# Designing a minibinder against a bacterial DUF86 domain-containing protein

The target is a bacterial DUF86 domain-containing protein: MVPLGIDREKIALQLERLEEYLKELEDIKERFKKGEEDKALLPAVERLLQITTEECLNIGSHLIAGLGLKRADTYKEVFVRLKDAGIISGKLGTVMEEFASFRNRLVHLYYEVSRKEIISKLEETGFLREFAQQILAYLEKNQT

Starting minibinder: MSEEERRRADEEFERDWEDVKERLAADAREEIRESGGSAEAIRRARESFEAYERIFSLEYRHHRERLAQ

The predicted pose of the binder on its target:
Amino acid sequence: MVPLGIDREKIALQLERLEEYLKELEDIKERFKKGEEDKALLPAVERLLQITTEECLNIGSHLIAGLGLKRADTYKEVFVRLKDAGIISGKLGTVMEEFASFRNRLVHLYYEVSRKEIISKLEETGFLREFAQQILAYLEKNQT
Amino acid sequence: MSEEERRRADEEFERDWEDVKERLAADAREEIRESGGSAEAIRRARESFEAYERIFSLEYRHHRERLAQ
């Protein structure tokens, strides 16, 4: 069976969406660094963390299908496949698996996710930026 | 995607974001009340709603794009 190939136009749109979400996360993160936790903003942060992680999953799934990698049956497996293929580093892959798990908790068990956990995860969103950067680096290296 | 699946996706999207807005409003009201109506708490509430509006508008646009084709 022949792999589908990467739709370069689609992946560019996905990366553009991811960039927009990352800019919002980074703006909020900077506001929190200036001295005060903005508790009223946390529900929006929670949702933004969810949708940003989902865009990373969408990008990963696109690459898995387009490159003909072994199918991922869970969200965590998406990042395992990317790591095993050398598209993202091992350390980044592990962090992204943790983001996938956190996203599942937000969707299914959000009353069990504390404000401290949301703030802690917000502090780790630099890894989501790193994900975008490693995907872009991969795509640039694999141009003809 | 069927018309019914598309309608359900829209309804779920709207419900999820309304829940976010209601939680944000509740937290903002509590902070304002705890501060005795301070200008700082009111300013933070306004800024939080502005951030909510930006994030909502962004995700709404992406949601519609995904449904369009």

Every structure and binding outcome here is a computational prediction, not a measurement.

## Design 1: L24F

Q: Suppose someone swaps in L24F, in the binder's first helix. Is that an upgrade for binding?

A: No, it is predicted to be more of a wash. Leucine only grazes target A40, P43 and A44. Phenylalanine rests against A40, but binder V20, S48 and A51 lose packing, while S48 gains a hydrogen bond to target R31. These changes may cancel out, and L24 stays.

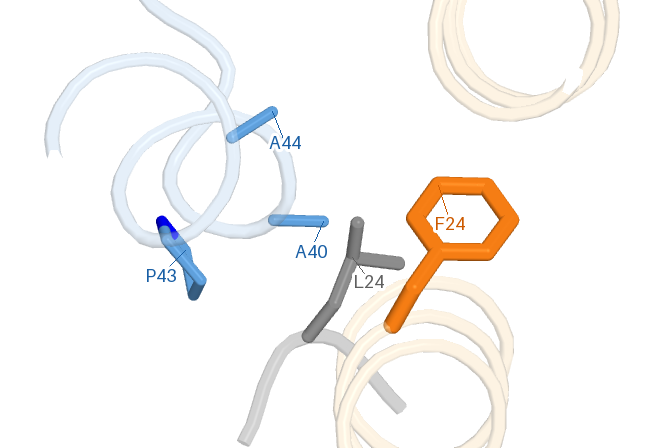
L24F beside target A40, P43 and A44, with the old side chain gray, the new one orange and target residues blue. The close-ups each come from a single predicted structure, whose polar contacts are dashed; the text goes by what most predictions agree on, which may be fewer bonds.

## Design 2: A28G

Q: True or false: A28G outperforms the starting design in binding the target.

A: False, it is predicted to underperform. Both residues merely brush target A40, and packing elsewhere is reshuffled. Glycine's flexibility may destabilize the first helix. Alanine stays.

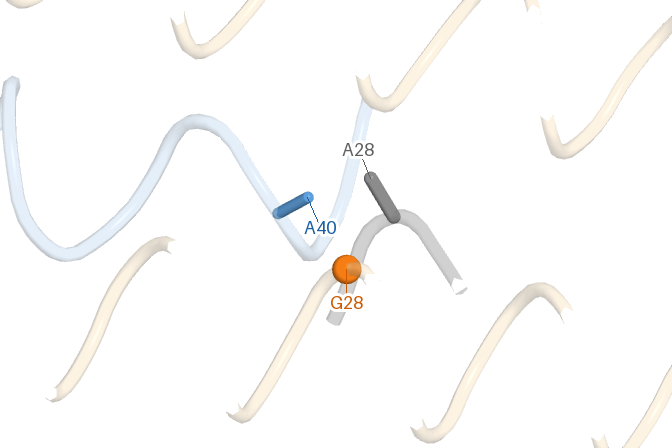
A28G beside target A40.

## Design 3: L24A

Q: Does L24A reduce the binder's affinity for the target?

A: No, it greatly raises predicted affinity and is carried forward. Alanine hardly touches target A40 and P43, but binder Y52, in the second helix, now packs against target L41 and hydrogen-bonds to the backbone of A40 and A44. Binder V20 and S48 lose some packing, and E47 loses its salt bridge to target R31. Since bulky phenylalanine brings no gain here, a small side chain may let the helices settle better against the target.

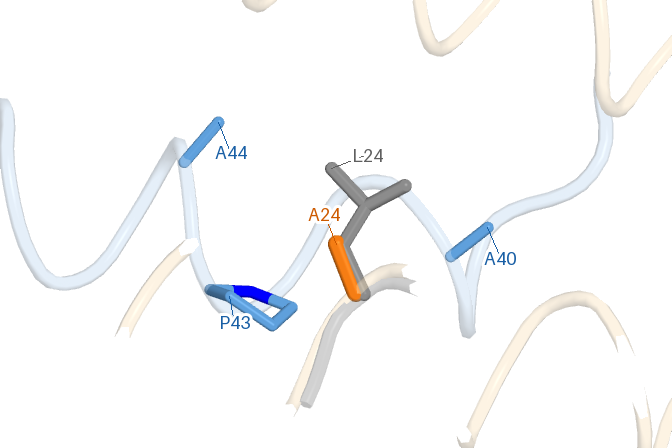
L24A beside target A40, P43 and A44.

## Design 4: D27Y

Q: Briefly: D27Y and binding?

A: It improves predicted binding, making L24A+D27Y the best design so far. In the first helix, aspartate lies against target K39 and A40, and tyrosine also reaches P43. Aromatic rings pack well on proline, which may outweigh the loss of binder E31's hydrogen bond to the target's K39 backbone.

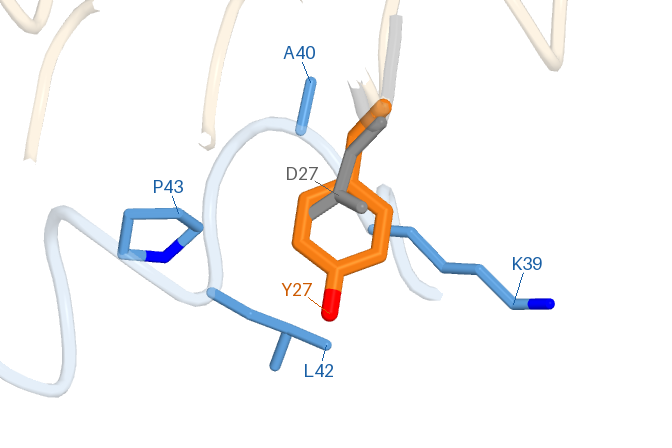
D27Y beside target K39, A40, L42 and P43.

## Design 5: R54F

Q: Would R54F help or hurt the interaction with the target?

A: It is predicted to hurt badly. This second-helix arginine forms a salt bridge with target E24. Phenylalanine still touches that glutamate but cannot balance its charge, a likely reason for the drop. Arginine stays.

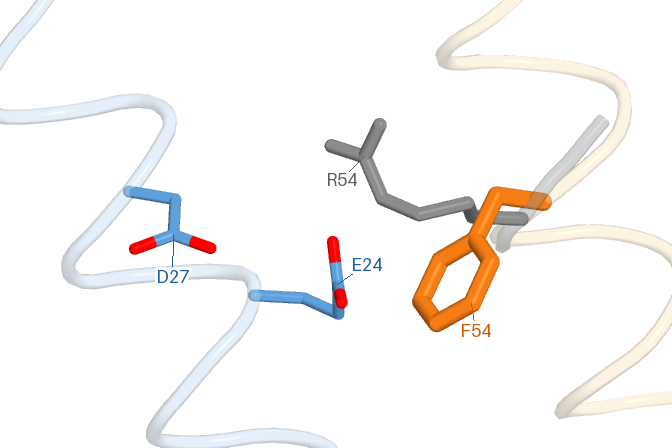
R54F beside target E24 and D27.

## Design 6: E40A

Q: Does E40A weaken binding?

A: No, modelled binding looks unaffected. Neither glutamate nor alanine at this second-helix position keeps a lasting contact with the target, so there seems little to gain or lose. The substitution is not kept.

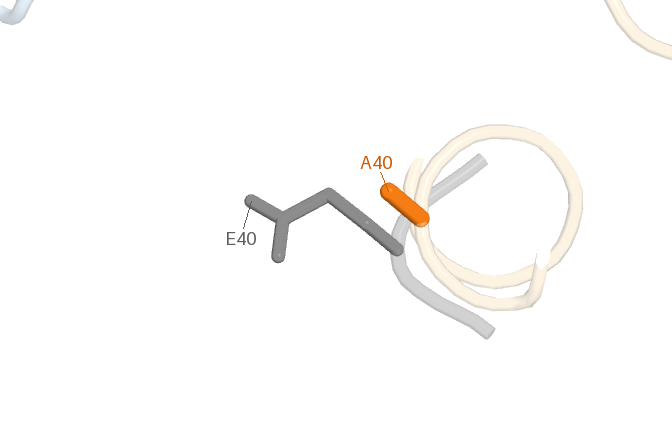
E40A, with no target residue near enough to draw.

## Design 7: I55V

Q: Suppose someone swaps in I55V. Is that an upgrade for binding?

A: No, it is a large predicted downgrade. Both side chains reach from the second helix to target E24 and L48, so the contacts alone do not explain it. Valine is one carbon smaller and may fill the space less snugly. Isoleucine stays.

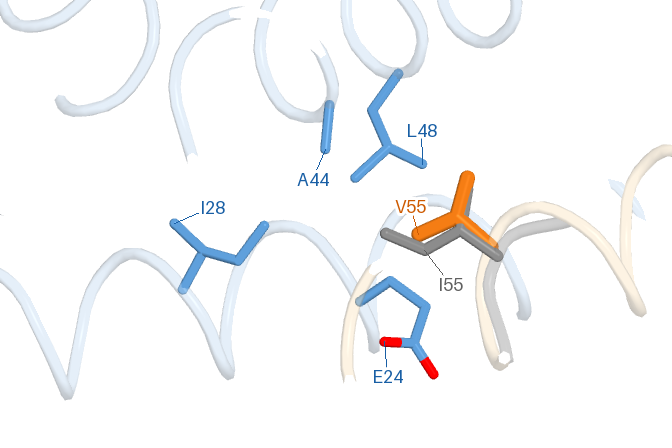
I55V beside target E24, I28, A44 and L48.

## Design 8: R61L

Q: True or false: R61L outperforms the best design so far in binding the target.

A: False, the two are predicted to tie. Leucine gives up the second helix's salt bridge to target E20 and finds no regular partner. That pairing appears dispensable, although the substitution is not kept.

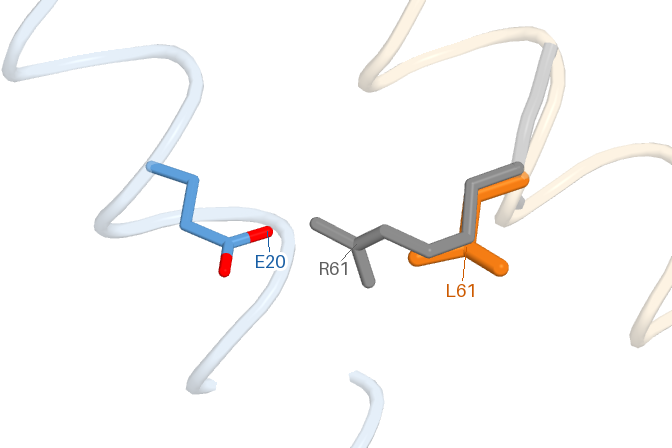
R61L beside target E20.

## Design 9: S48N

Q: Does S48N reduce affinity for the target?

A: No, it leaves computed affinity about as it is. Like serine, asparagine hydrogen-bonds from the second helix to target D38 and rests on L41. New contacts elsewhere, including a salt bridge from binder R54 to target D27, bring no evident benefit. Serine stays.

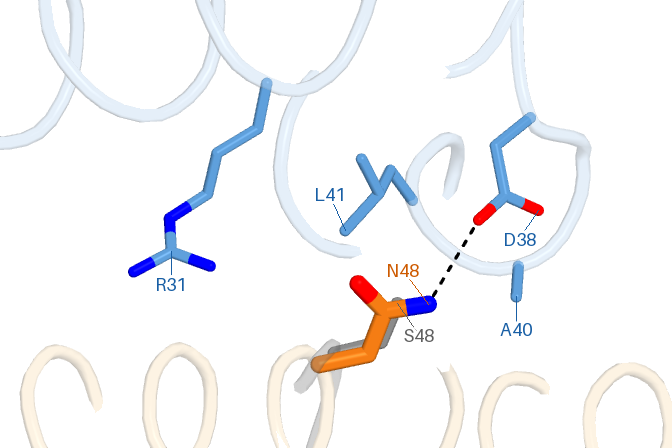
S48N beside target R31, D38, A40 and L41.

## Design 10: F13Q

Q: Briefly: F13Q and binding?

A: It severely impairs predicted binding. Both residues only skim target R47, so direct contacts offer no explanation. Perhaps this first-helix phenylalanine supports the binder's own fold in a way that polar glutamine cannot. F13 stays.

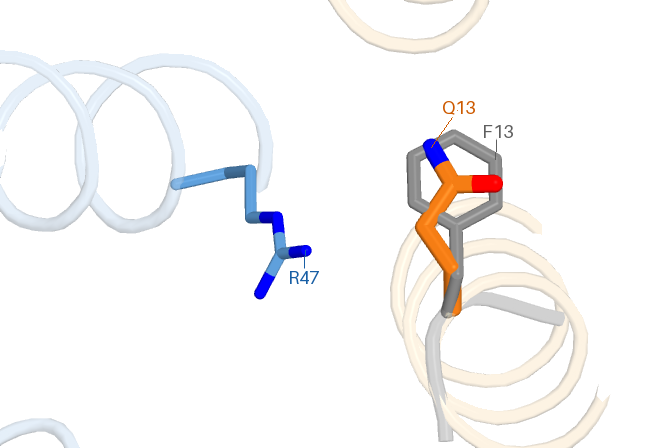
F13Q beside target R47.

## Design 11: E47D

Q: Would E47D help or hurt the interaction?

A: Neither, really, according to the prediction. In the best design so far, this second-helix glutamate makes only glancing contact with target R31. The shorter aspartate does the same with the same charge, and is not adopted.

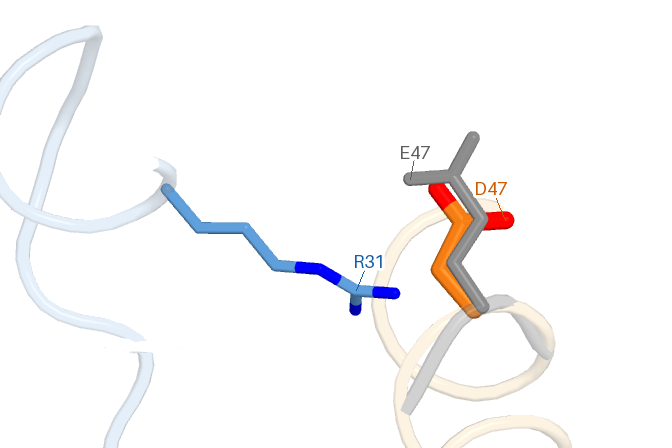
E47D beside target R31.

## Design 12: H62S

Q: Does H62S weaken binding?

A: No, predicted binding looks unaffected. Late in the second helix, histidine packs against target R17 and Y21 and hydrogen-bonds to E20 and Y21. Serine retains only the R17 contact, suggesting that the others add little. Histidine stays.

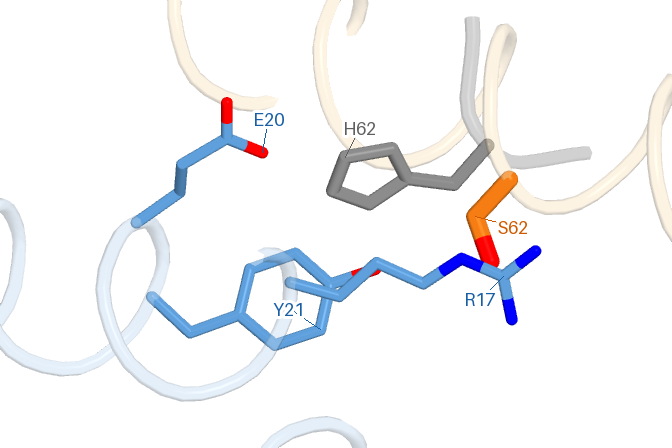
H62S beside target R17, E20 and Y21.

## Design 13: S48E

Q: Suppose someone swaps in S48E. Is that an upgrade for binding?

A: No, the prediction makes it a wash. Glutamate replaces serine's hydrogen bond to target D38 with a nearby like charge, but packs against D38 and A40 as well as L41. The added packing may offset the repulsion. Serine stays.

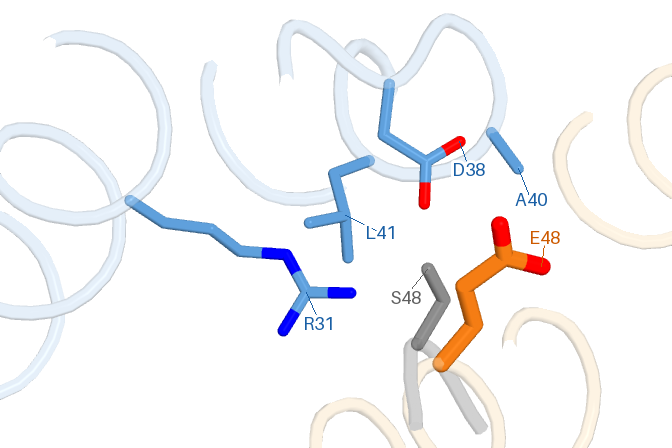
S48E beside target R31, D38, A40 and L41.

## Design 14: R61K

Q: True or false: R61K binds better than the best design so far.

A: False, a tie is expected. Lysine preserves the positive charge and the salt bridge to target E20. Since leucine also ties, the position seems simply tolerant. Arginine stays.

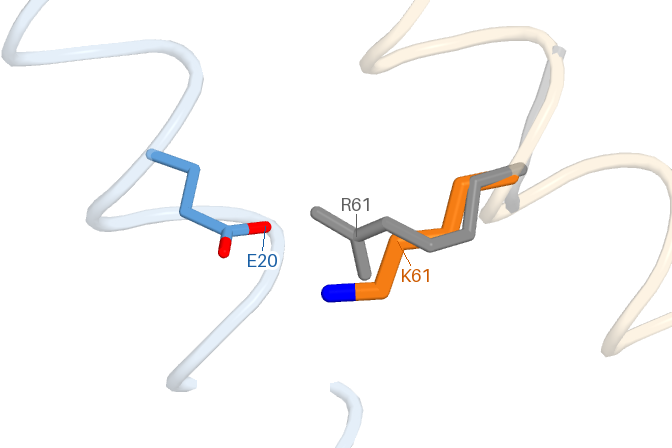
R61K beside target E20.

## Design 15: H62E

Q: Does H62E reduce affinity for the target?

A: No, predicted affinity holds about level. Glutamate gains a salt bridge to target R17 and still hydrogen-bonds to Y21. However, it loses the E20 hydrogen bond and Y21 packing, and sits near the negative charge of target E55. These effects may balance, or simply matter little, as H62S suggests. Histidine stays.

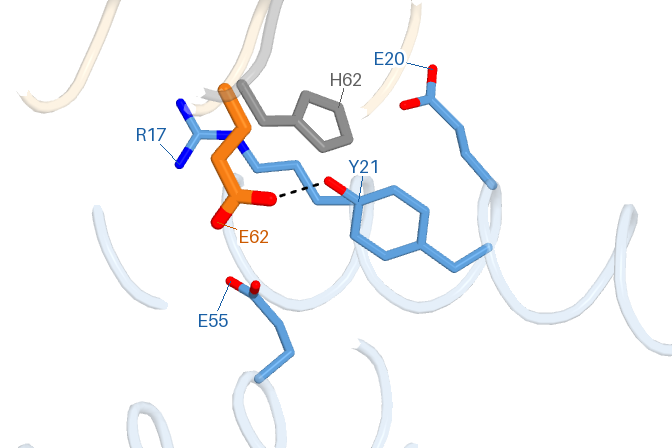
H62E beside target R17, E20, Y21 and E55.

## Design 16: R44V

Q: Briefly: R44V and binding?

A: It impairs modelled binding. Both side chains lean from the second helix onto target D38, so no lost contact accounts for it. Arginine's charge may suit that acidic loop, and valine is also less comfortable in a helix. Arginine stays.

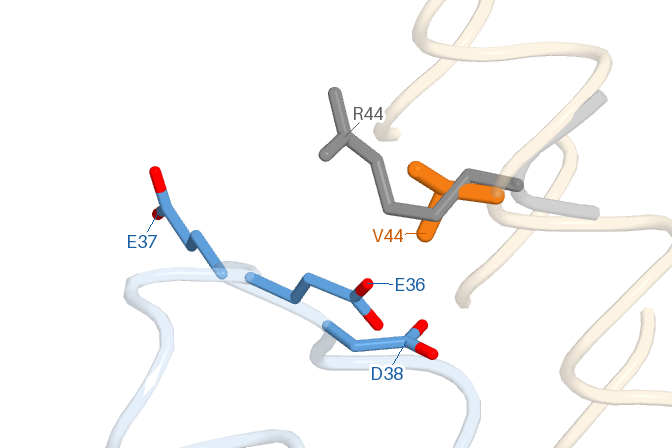
R44V beside target E36, E37 and D38.

## Design 17: Y52V

Q: Would Y52V help or hurt the interaction?

A: Neither, really: predicted binding is about the same. Tyrosine hydrogen-bonds to the backbone of target A40 and A44 and packs against L41, P43 and A44. Valine scarcely reaches this patch, and binder V20 also loses its packing on target R47. The contacts do not explain the tie, which cautions against crediting the L24A gain to Y52 alone. Tyrosine stays.

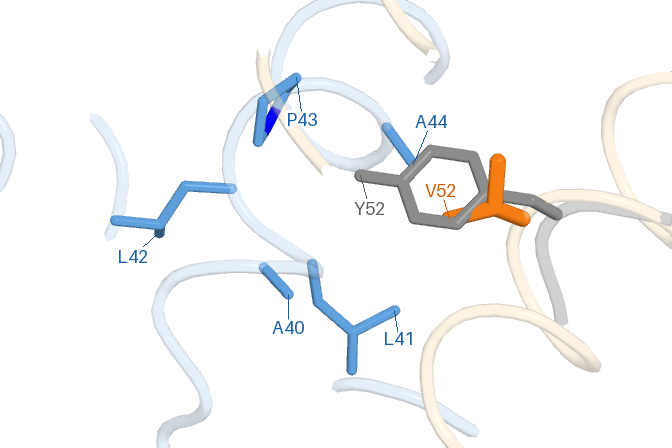
Y52V beside target A40, L41, L42, P43 and A44.

## The final design: L24A+D27Y

The best design overall is L24A+D27Y, predicted to bind far better than the start, with a confidently modelled interface.

Final sequence: MSEEERRRADEEFERDWEDVKERAAAYAREEIRESGGSAEAIRRARESFEAYERIFSLEYRHHRERLAQ

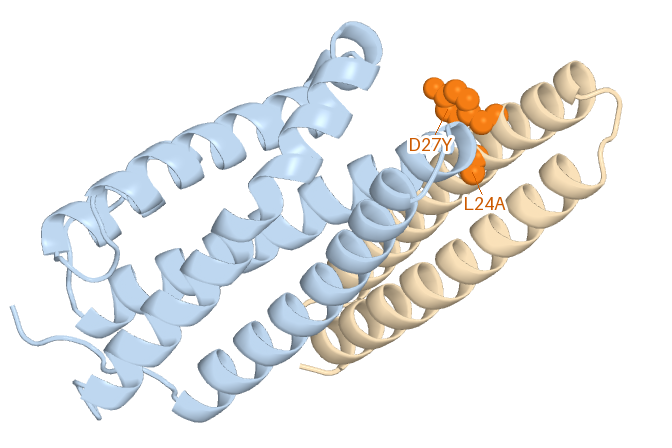
The final complex, with the target pale blue, the binder pale orange and the L24A+D27Y side chains as orange spheres.

## What this target wants from a binder

Opposite the target's K39, A40 and P43, the predictions favor a small alanine at binder position 24 and an aromatic tyrosine at 27. On the second helix, they favor positive R54 against target E24, the full hydrophobic bulk of I55 against target L48, and R44 beside the target's acidic loop. They also favor keeping binder F13 and A28, possibly for the sake of the fold.

Binder positions 40, 47, 48, 52, 61 and 62 tolerate the substitutions tried. Binder D16, V20, R23 and E59 meet the target around P43, E46 and R47, but their importance is untested.

The predictions argue against bulk at binder position 24, glycine at 28, glutamine at 13, phenylalanine at 54, and valine at 44 or 55.